# Substitutions in a minibinder against a plasmid replication, integration and excision activator

The target is a plasmid replication, integration and excision activator from Pseudonocardiaceae, or possibly one domain of it.

Target sequence: MAIPAGHRFPITFDELFPQGFFVISVERGKDWVDGKSRDAVDKVSGRPVWVVQGTDPSAKGKNTGQVVKIAAEVQPVPPEVLAGTPFRPAVFTGLKVTPYVKDNWVTYTVWADEMVSPQQASRRGGSSPKSDGGSGQVAA

Starting binder, a 76-residue helical miniprotein: SNFSEEQEKQLAFIFAGLFFDYLDGDITKKEAKKEFRQQLIDNKFPQEYLDKFDAAITAYKKAKGLIDDDDDDDDD

Predicted complex (target, then binder):
Amino acid sequence: MAIPAGHRFPITFDELFPQGFFVISVERGKDWVDGKSRDAVDKVSGRPVWVVQGTDPSAKGKNTGQVVKIAAEVQPVPPEVLAGTPFRPAVFTGLKVTPYVKDNWVTYTVWADEMVSPQQASRRGGSSPKSDGGSGQVAA
Amino acid sequence: SNFSEEQEKQLAFIFAGLFFDYLDGDITKKEAKKEFRQQLIDNKFPQEYLDKFDAAITAYKKAKGLIDDDDDDDDD
């Protein structure tokens, strides 16, 4: 089989989070190595792993926090709070999912390249801000 | 803030759960606010968060393109 276990499948933000995503916290990712907790590093990029916890409005029932992982040199900064709420609406670029089985359920590890505001994502969707990164991200 | 980081996250998840239960139509706005108030009491959070809950519904509906307040389902 040409697709190995742990492969990261691309997916669009609208497909995975059709009603958006609201950030609650950003924390340093951790691994367990020899019974000790250590800061996680993404083996693919060599960068620190950051864990974005939030809520997905389209998820029903048990309101368990949704996690998105980002490999980045610098801690991702959540977008501004939606006025009058504790929520920070975010859009993720470069979304990928890795399916696996946990307790007889298909579960997904979610990876992203960047976390941006919905306004920034909307502007990028309408007139791509030079997606190769760099200085094009300084729109204000 | 007098609250620990974990308490602030707990409040945010309680808020989100009731907020989206209301937006999904599972409960009314009045029911969501009543339950949120009880959660604030039980967990010893200030009642002013209830005003933030109500304001958040209004702000979210405007952000989703619900420009007019009359469709707000504002049940006292």

The target's site combines strand residues (Phe22 to Ser25, Glu27, and Gln53 to Thr55) with loop residues (Gln19, Pro57, Gly61 to Asn63, Gly65, and Leu82 to Phe87). No binder here has been made or tested; all structures and binding effects are predicted.

Each mutant is built on the current lead, meaning the best design so far, and compared with it. Substitutions always refer to the binder.

## p.Ala16Gln and p.Asp24Asn

Binder Ala16 and Asp24 lie in helix 1. The starting design has no reliable placement on the target, so neither has assignable contacts. When binding is modelled, the pair helps, and this mutant becomes the current lead.

Gln16 packs against target Ile24, Thr55 and Phe87 and hydrogen-bonds to Thr55, while Asn24 hydrogen-bonds to the backbone of target Pro57. Both amides can donate hydrogen bonds, unlike the side chains they replace, which may anchor the helix. Their separate contributions are unknown.

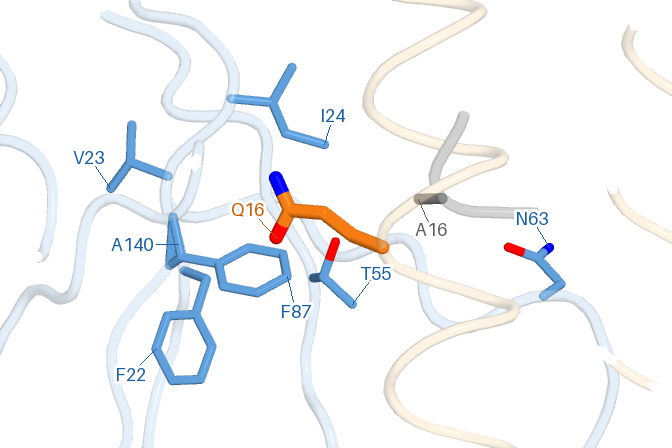
The p.Ala16Gln substitution near target Ile24, Thr55 and Phe87, with the old side chain gray, the new one orange and target residues blue. Throughout, dashed lines are the polar contacts of just the one model drawn; the discussion ignores those that don't recur across predictions.

## p.Ala56Ser

Binder Ala56, in helix 3, grazes target Gly84, Thr85 and Pro86. The serine mutant is predicted to show stronger binding than the current lead, and it takes over.

Ser56 brushes the same residues just as lightly. A small hydroxyl may suit the edge of a loop, but the contacts do not explain the gain.

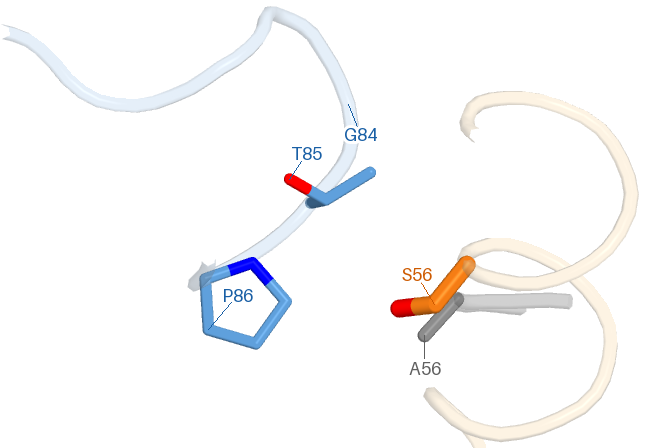
The p.Ala56Ser substitution beside target Gly84, Thr85 and Pro86.

## p.Ala12His and p.Ala59Phe

Binder Ala12 in helix 1 rests on target Ile24, and Ala59 in helix 3 on target Gly84. Compared with the current lead, these substitutions produce far looser predicted binding and are dropped.

The mutant has no dependable pose. Alanine against glycine suggests a close approach with little room for a phenyl ring, while polar histidine may suit Ile24 poorly. Either could be responsible.

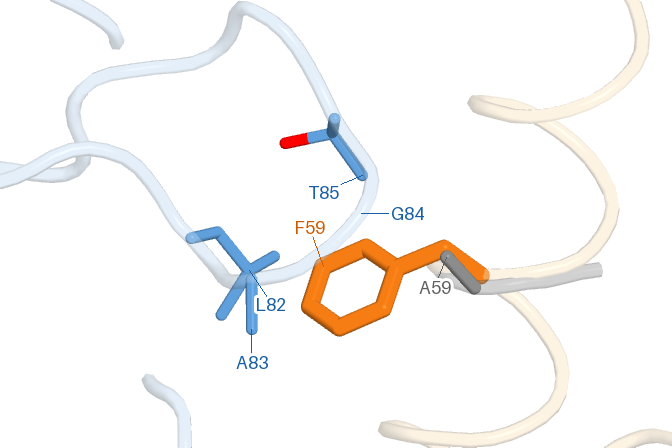
The p.Ala59Phe substitution, overlaid on the earlier design's pose, near target Leu82 to Thr85.

## p.Gln16Leu

Binder Gln16 lies against target Ile24, Thr55 and Phe87, with a hydrogen bond to Thr55. The leucine mutant is predicted to bind much less avidly than the current lead, so glutamine stays.

The model can no longer place the binder with confidence. Leucine cannot make the hydrogen bond, and its branched shape may also fit badly where a slender side chain sat.

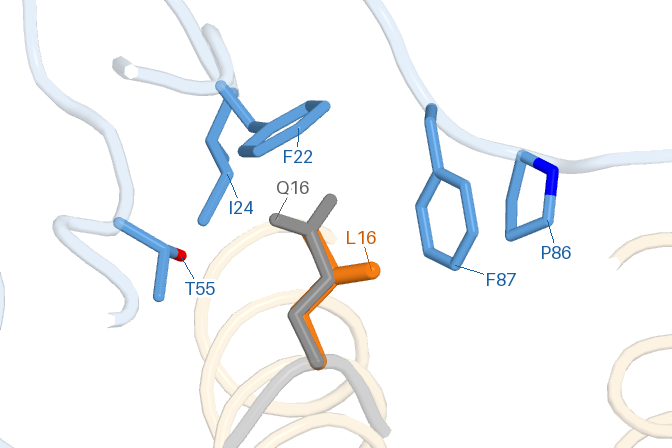
The p.Gln16Leu substitution among target Phe22, Ile24, Thr55 and Phe87.

## p.Asn24Val and p.Lys64Tyr

Binder Asn24 hydrogen-bonds to the backbone of target Pro57, whereas Lys64 in helix 3 has no lasting target contact. The computed affinity of this mutant trails far behind that of the current lead, which is retained.

No convincing pose remains. Valine has no polar group to offer the backbone, making it the likelier cause, though the tyrosine cannot be excluded.

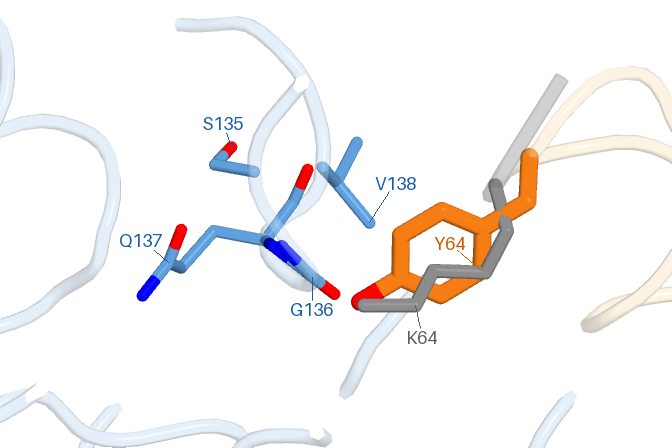
The p.Lys64Tyr substitution, overlaid on the earlier design's pose, near target Ser135 to Val138.

## p.Phe15His, p.Phe20Met, p.Asn24Asp and p.Ala63Val

In helix 1, binder Phe15 contacts target Pro86 and Phe87, Phe20 contacts target Phe22, Thr55 and Pro57, and Asn24 bonds to the Pro57 backbone. Binder Ala63, in helix 3, meets target Leu82. According to the structural model, these substitutions sharply decrease binding, and none is kept.

The placement becomes uncertain. Both phenyl rings and an amide donor disappear as position 63 grows bulkier, so the loss cannot be traced to one change.

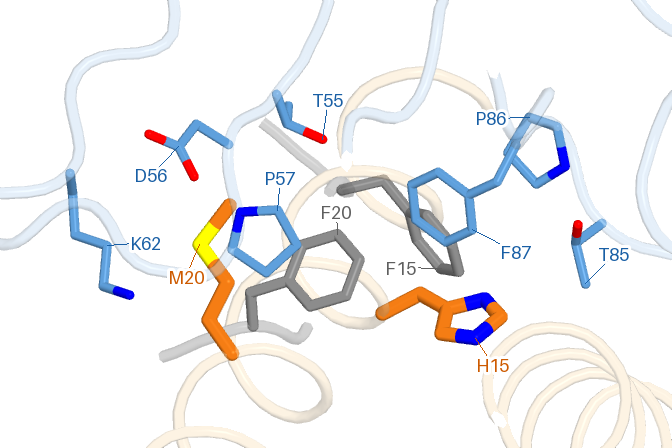
The p.Phe20Met and p.Phe15His substitutions with target Thr55, Pro57, Pro86 and Phe87.

## p.Ala12Met

Binder Ala12 touches only target Ile24. In the modelled complex, methionine helps binding, and the mutant becomes the current lead.

Met12 keeps Ile24 and also reaches target Pro86 and Phe87, although binder Tyr60 loses its contact with Phe87. The long, flexible, nonpolar side chain probably bridges strand and loop, covering hydrophobic surface that alanine cannot reach.

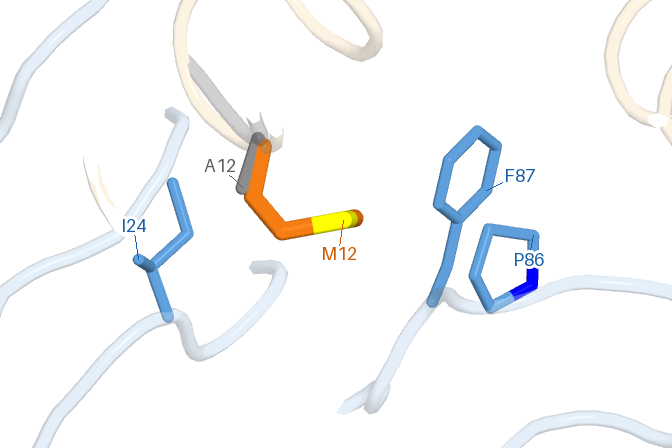
The p.Ala12Met substitution with target Ile24, Pro86 and Phe87.

## p.Met12Ala, p.Phe13Ile, p.Phe20Glu and p.Ser56Ala

Binder Met12 spans target Ile24, Pro86 and Phe87, and its neighbor Phe13 lies on target Ile24 and Gly65. Binder Phe20 meets target Phe22 and Pro57, and Ser56 meets target Thr85. This mutant is expected to bind far more weakly than the current lead and is set aside.

It lacks a well-defined pose. Besides reversing two earlier gains, it removes aromatic packing and puts a charge where a ring met nonpolar residues. All may contribute.

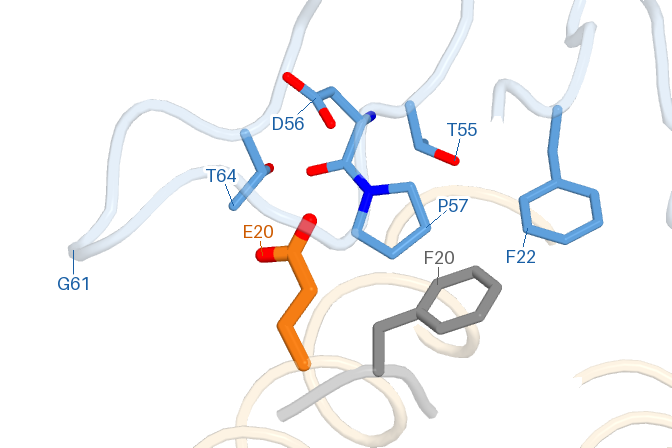
The p.Phe20Glu substitution near target Phe22, Thr55 and Pro57.

## p.Ser56Tyr and p.Gly65Asn

Binder Ser56 sits against target Thr85, while Gly65, also in helix 3, makes no stable contact. Together the substitutions give looser modelled binding than the current lead, which stands.

Tyr56 packs on target Gly84, Thr85 and Pro86, and Asn65 stays out of contact. Target Phe87 regains binder Tyr60 but loses Met12. The bulky ring may shift how the helices meet the loop, so broader contact at one position need not improve the whole.

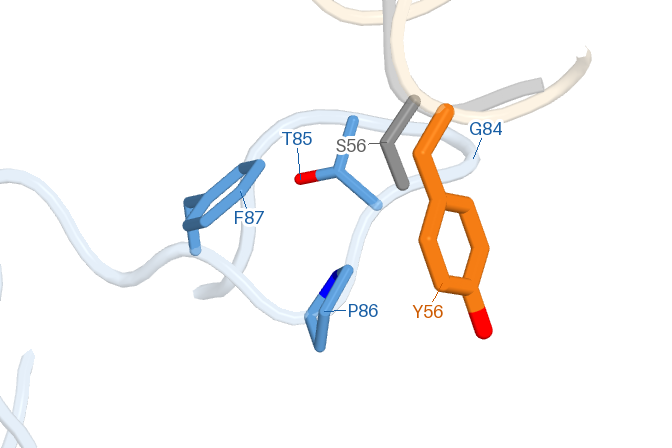
The p.Ser56Tyr substitution beside target Gly84 to Phe87.

## p.Gln16Asn and p.Phe20Leu

Binder Gln16 bonds to target Thr55 amid its packing with Ile24 and Phe87, and Phe20 rests on target Phe22 and Pro57. The mutant is predicted to bind much less avidly than the current lead and is not carried forward.

Its position on the target is unresolved. Although both substitutions look conservative, asparagine may be too short to reach Thr55, and leucine lacks a flat aromatic face. The two effects cannot be separated.

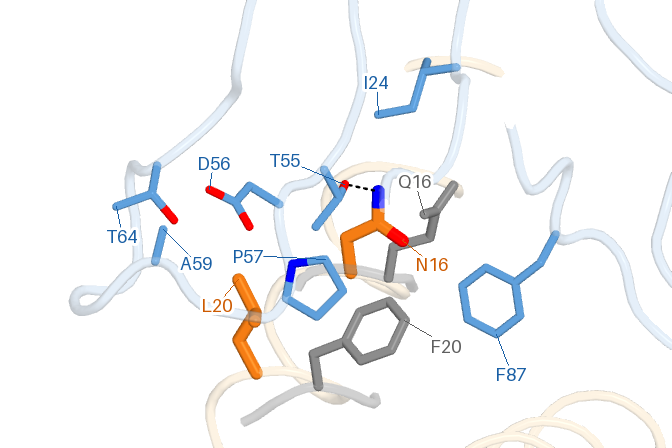
The p.Gln16Asn and p.Phe20Leu substitutions near target Ile24, Thr55, Pro57 and Phe87.

## p.Phe19Ile

Binder Phe19, in helix 1, packs against target Phe87. The predicted affinity with isoleucine falls below that of the current lead, so phenylalanine remains.

Ile19 still touches Phe87, but binder Met12 and Phe15 no longer do, and Ser56 leaves target Thr85. New contacts from binder Lys9 to target Glu27 and from binder Tyr60 to Phe87 apparently do not compensate. The ring at 19 may help organize the packing around Phe87.

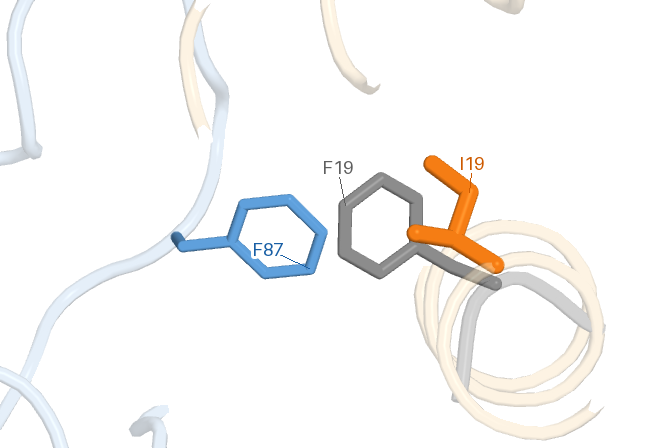
The p.Phe19Ile substitution next to target Phe87.

## p.Gln39Tyr and p.Thr58Val

Neither binder Gln39 in helix 2 nor Thr58 in helix 3 touches the target consistently. According to the model, the pair increases binding, and this mutant is the new lead.

Tyr39 and Val58 also make no regular contact, but binder Ser56 now reaches target Phe87. The benefit may be indirect, through the packing of the binder's own helices, and cannot be assigned to either substitution.

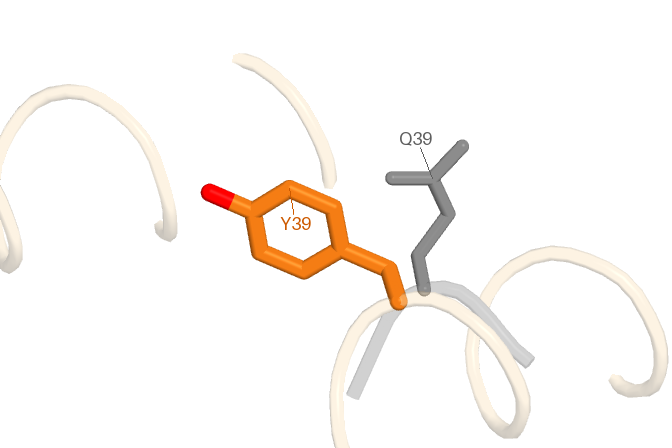
The p.Gln39Tyr substitution, with no target residue close enough to draw.

## p.Gln16Met and p.Ser56Ala

Binder Gln16 contacts target Ile24 and Phe87 and hydrogen-bonds to Thr55, while Ser56 contacts target Thr85 and Phe87. Modelling indicates that these substitutions hurt binding, and the current lead is unchanged.

Met16 preserves the packing and adds target Phe22, but forfeits the hydrogen bond. Ala56 keeps serine's contacts. A pose survives here, unlike with leucine, suggesting that an unbranched chain fits position 16. The missing amide may explain the decline, but alanine at 56 has already fared worse than serine.

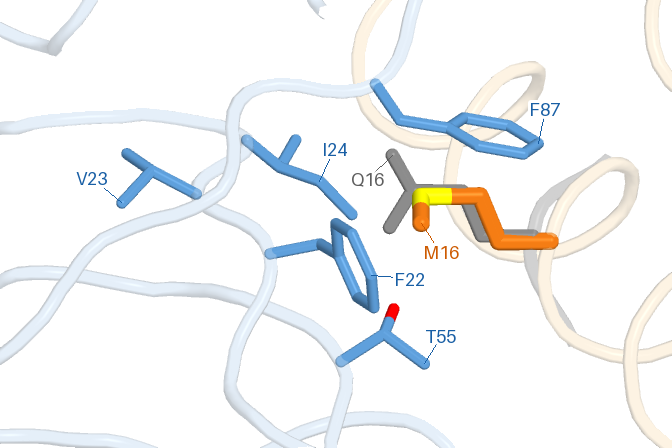
The p.Gln16Met substitution among target Phe22, Ile24, Thr55 and Phe87.

## p.Phe13Leu, p.Phe20Gln, p.Ala59Ser and p.Tyr60Ile

Binder Phe13 covers target Ile24, Gln53, Gly54 and Gly65, and Phe20 covers target Phe22, Thr55 and Pro57. In helix 3, binder Ala59 meets target Gly84, and Tyr60 meets target Phe22 and Leu82. This mutant is expected to show far weaker binding than the current lead, and it is discarded.

No trustworthy pose emerges. Removing three aromatic rings probably strips away much of the packing surface, though no single substitution is isolated.

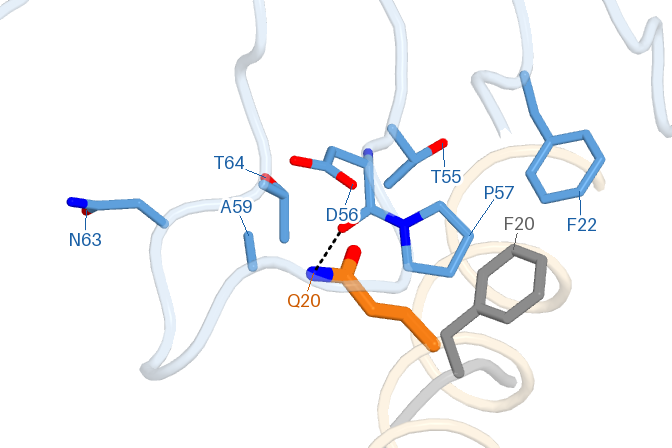
The p.Phe20Gln substitution near target Phe22, Thr55 and Pro57.

## p.Glu5Lys and p.Leu40Ile

Binder Glu5 in helix 1 and Leu40 in helix 2 have no persistent target contacts. The substitutions produce predicted binding roughly equivalent to that of the current lead, which keeps its place.

Lys5 and Ile40 likewise stay off the interface, which may be why even a charge reversal is tolerated.

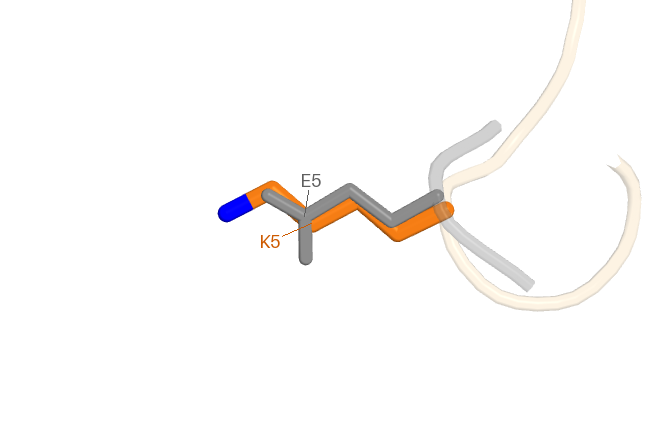
The p.Glu5Lys substitution, with no target residue within drawing range.

## p.Phe15Leu

Binder Phe15 lies against target Pro86 and Phe87. The leucine mutant is expected to bind much less avidly than the current lead and is not adopted.

Leu15 holds on to Phe87 but loses Pro86. Aromatic faces pack well against proline rings, so hydrophobicity alone seems insufficient here.

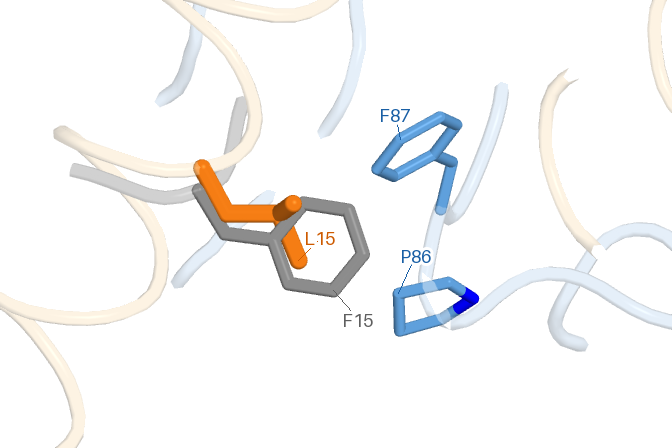
The p.Phe15Leu substitution beside target Pro86 and Phe87.

## p.Leu23Met, p.Lys44Gly, p.Asp54Glu and p.Asp71Glu

Binder Leu23 is in helix 1, Lys44 in a loop, and Asp54 and Asp71 in helix 3. None engages the target steadily. The mutant's computed affinity exceeds that of the current lead, and all four substitutions are carried forward.

The new residues also lack steady contacts. However, binder Gln16 gains a hydrogen bond to the backbone of target Phe22, and binder Lys52 now packs on target Pro86. Glutamate favors helices more than aspartate does, and glycine may ease a turn, but which change matters is unknown.

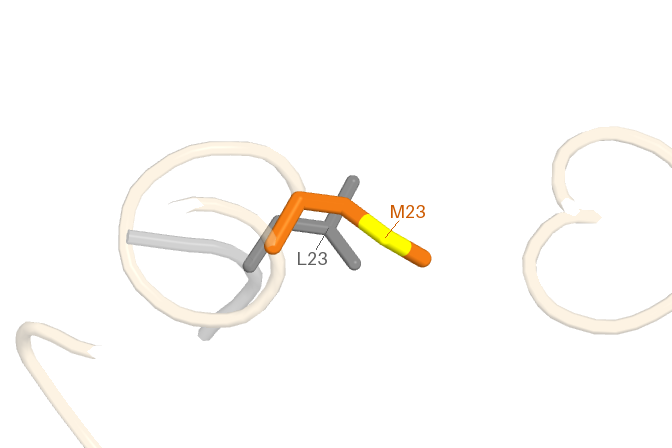
The p.Leu23Met substitution, with no target residue near enough to show.

## p.Asn24Glu

Binder Asn24 hydrogen-bonds to the backbone of target Pro57. In the structural model, glutamate decreases binding, so asparagine is retained.

Glu24 bonds to target Gln19 instead. A carboxylate cannot donate to a backbone carbonyl, and the new partner seems a poorer substitute. This fits the earlier valine and aspartate mutants, which also lack a side-chain donor.

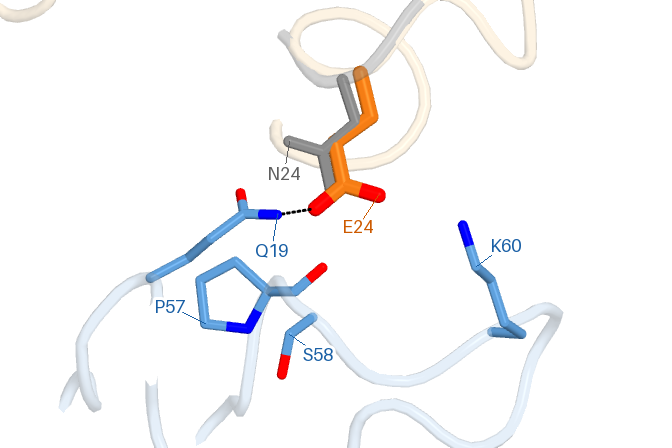
The p.Asn24Glu substitution near target Gln19 and Pro57.

## The final design

The best design overall carries p.Ala12Met, p.Ala16Gln, p.Leu23Met, p.Asp24Asn, p.Gln39Tyr, p.Lys44Gly, p.Asp54Glu, p.Ala56Ser, p.Thr58Val and p.Asp71Glu. It has a confidently modelled interface and is predicted to bind far better than the start.

Final sequence: SNFSEEQEKQLMFIFQGLFFDYMNGDITKKEAKKEFRQYLIDNGFPQEYLDKFEASIVAYKKAKGLIDDDEDDDDD

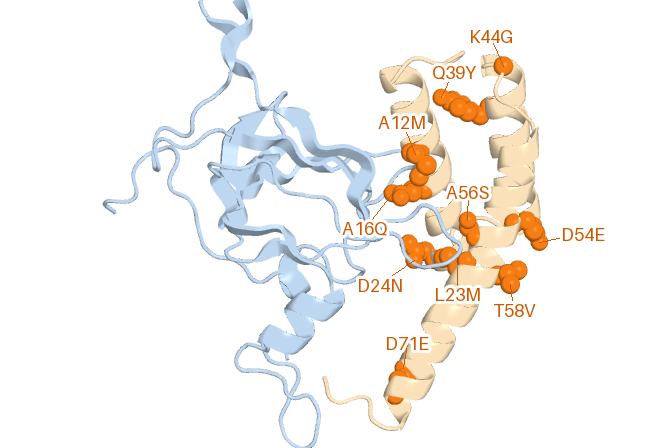
The whole final complex, with the target pale blue, the binder pale orange and side chains that differ from the start as orange spheres.

## What this target wants from a binder

The predictions favor a helix 1 that combines hydrophobic packing with well-placed amides. Binder Gln16 bonds to target Thr55 and the Phe22 backbone, and Asn24 to the Pro57 backbone. Position 12 benefits from methionine reaching target Ile24 and Pro86, while positions 15 and 19 prefer phenylalanine against the target's Pro86–Phe87 loop. Binder Phe13 and Phe20 also appear worth keeping, though they are only ever changed alongside other residues.

On helix 3, serine is favored at 56. Binder Ala59 and Ala63 fit against target Gly84 and Leu82, and Tyr60 covers target Phe22 and Leu82, although none of these is varied alone. Salt bridges from binder Lys9 to target Glu27 and from binder Glu35 to target Lys62 add to the modelled interface, but their value is unexamined.

The predictions argue against replacing the amides at 16 and 24, trading interface rings for aliphatic side chains and, more tentatively, adding bulk at 56 or 59. Positions away from the interface remain worth exploring, since changes there can improve predicted binding indirectly.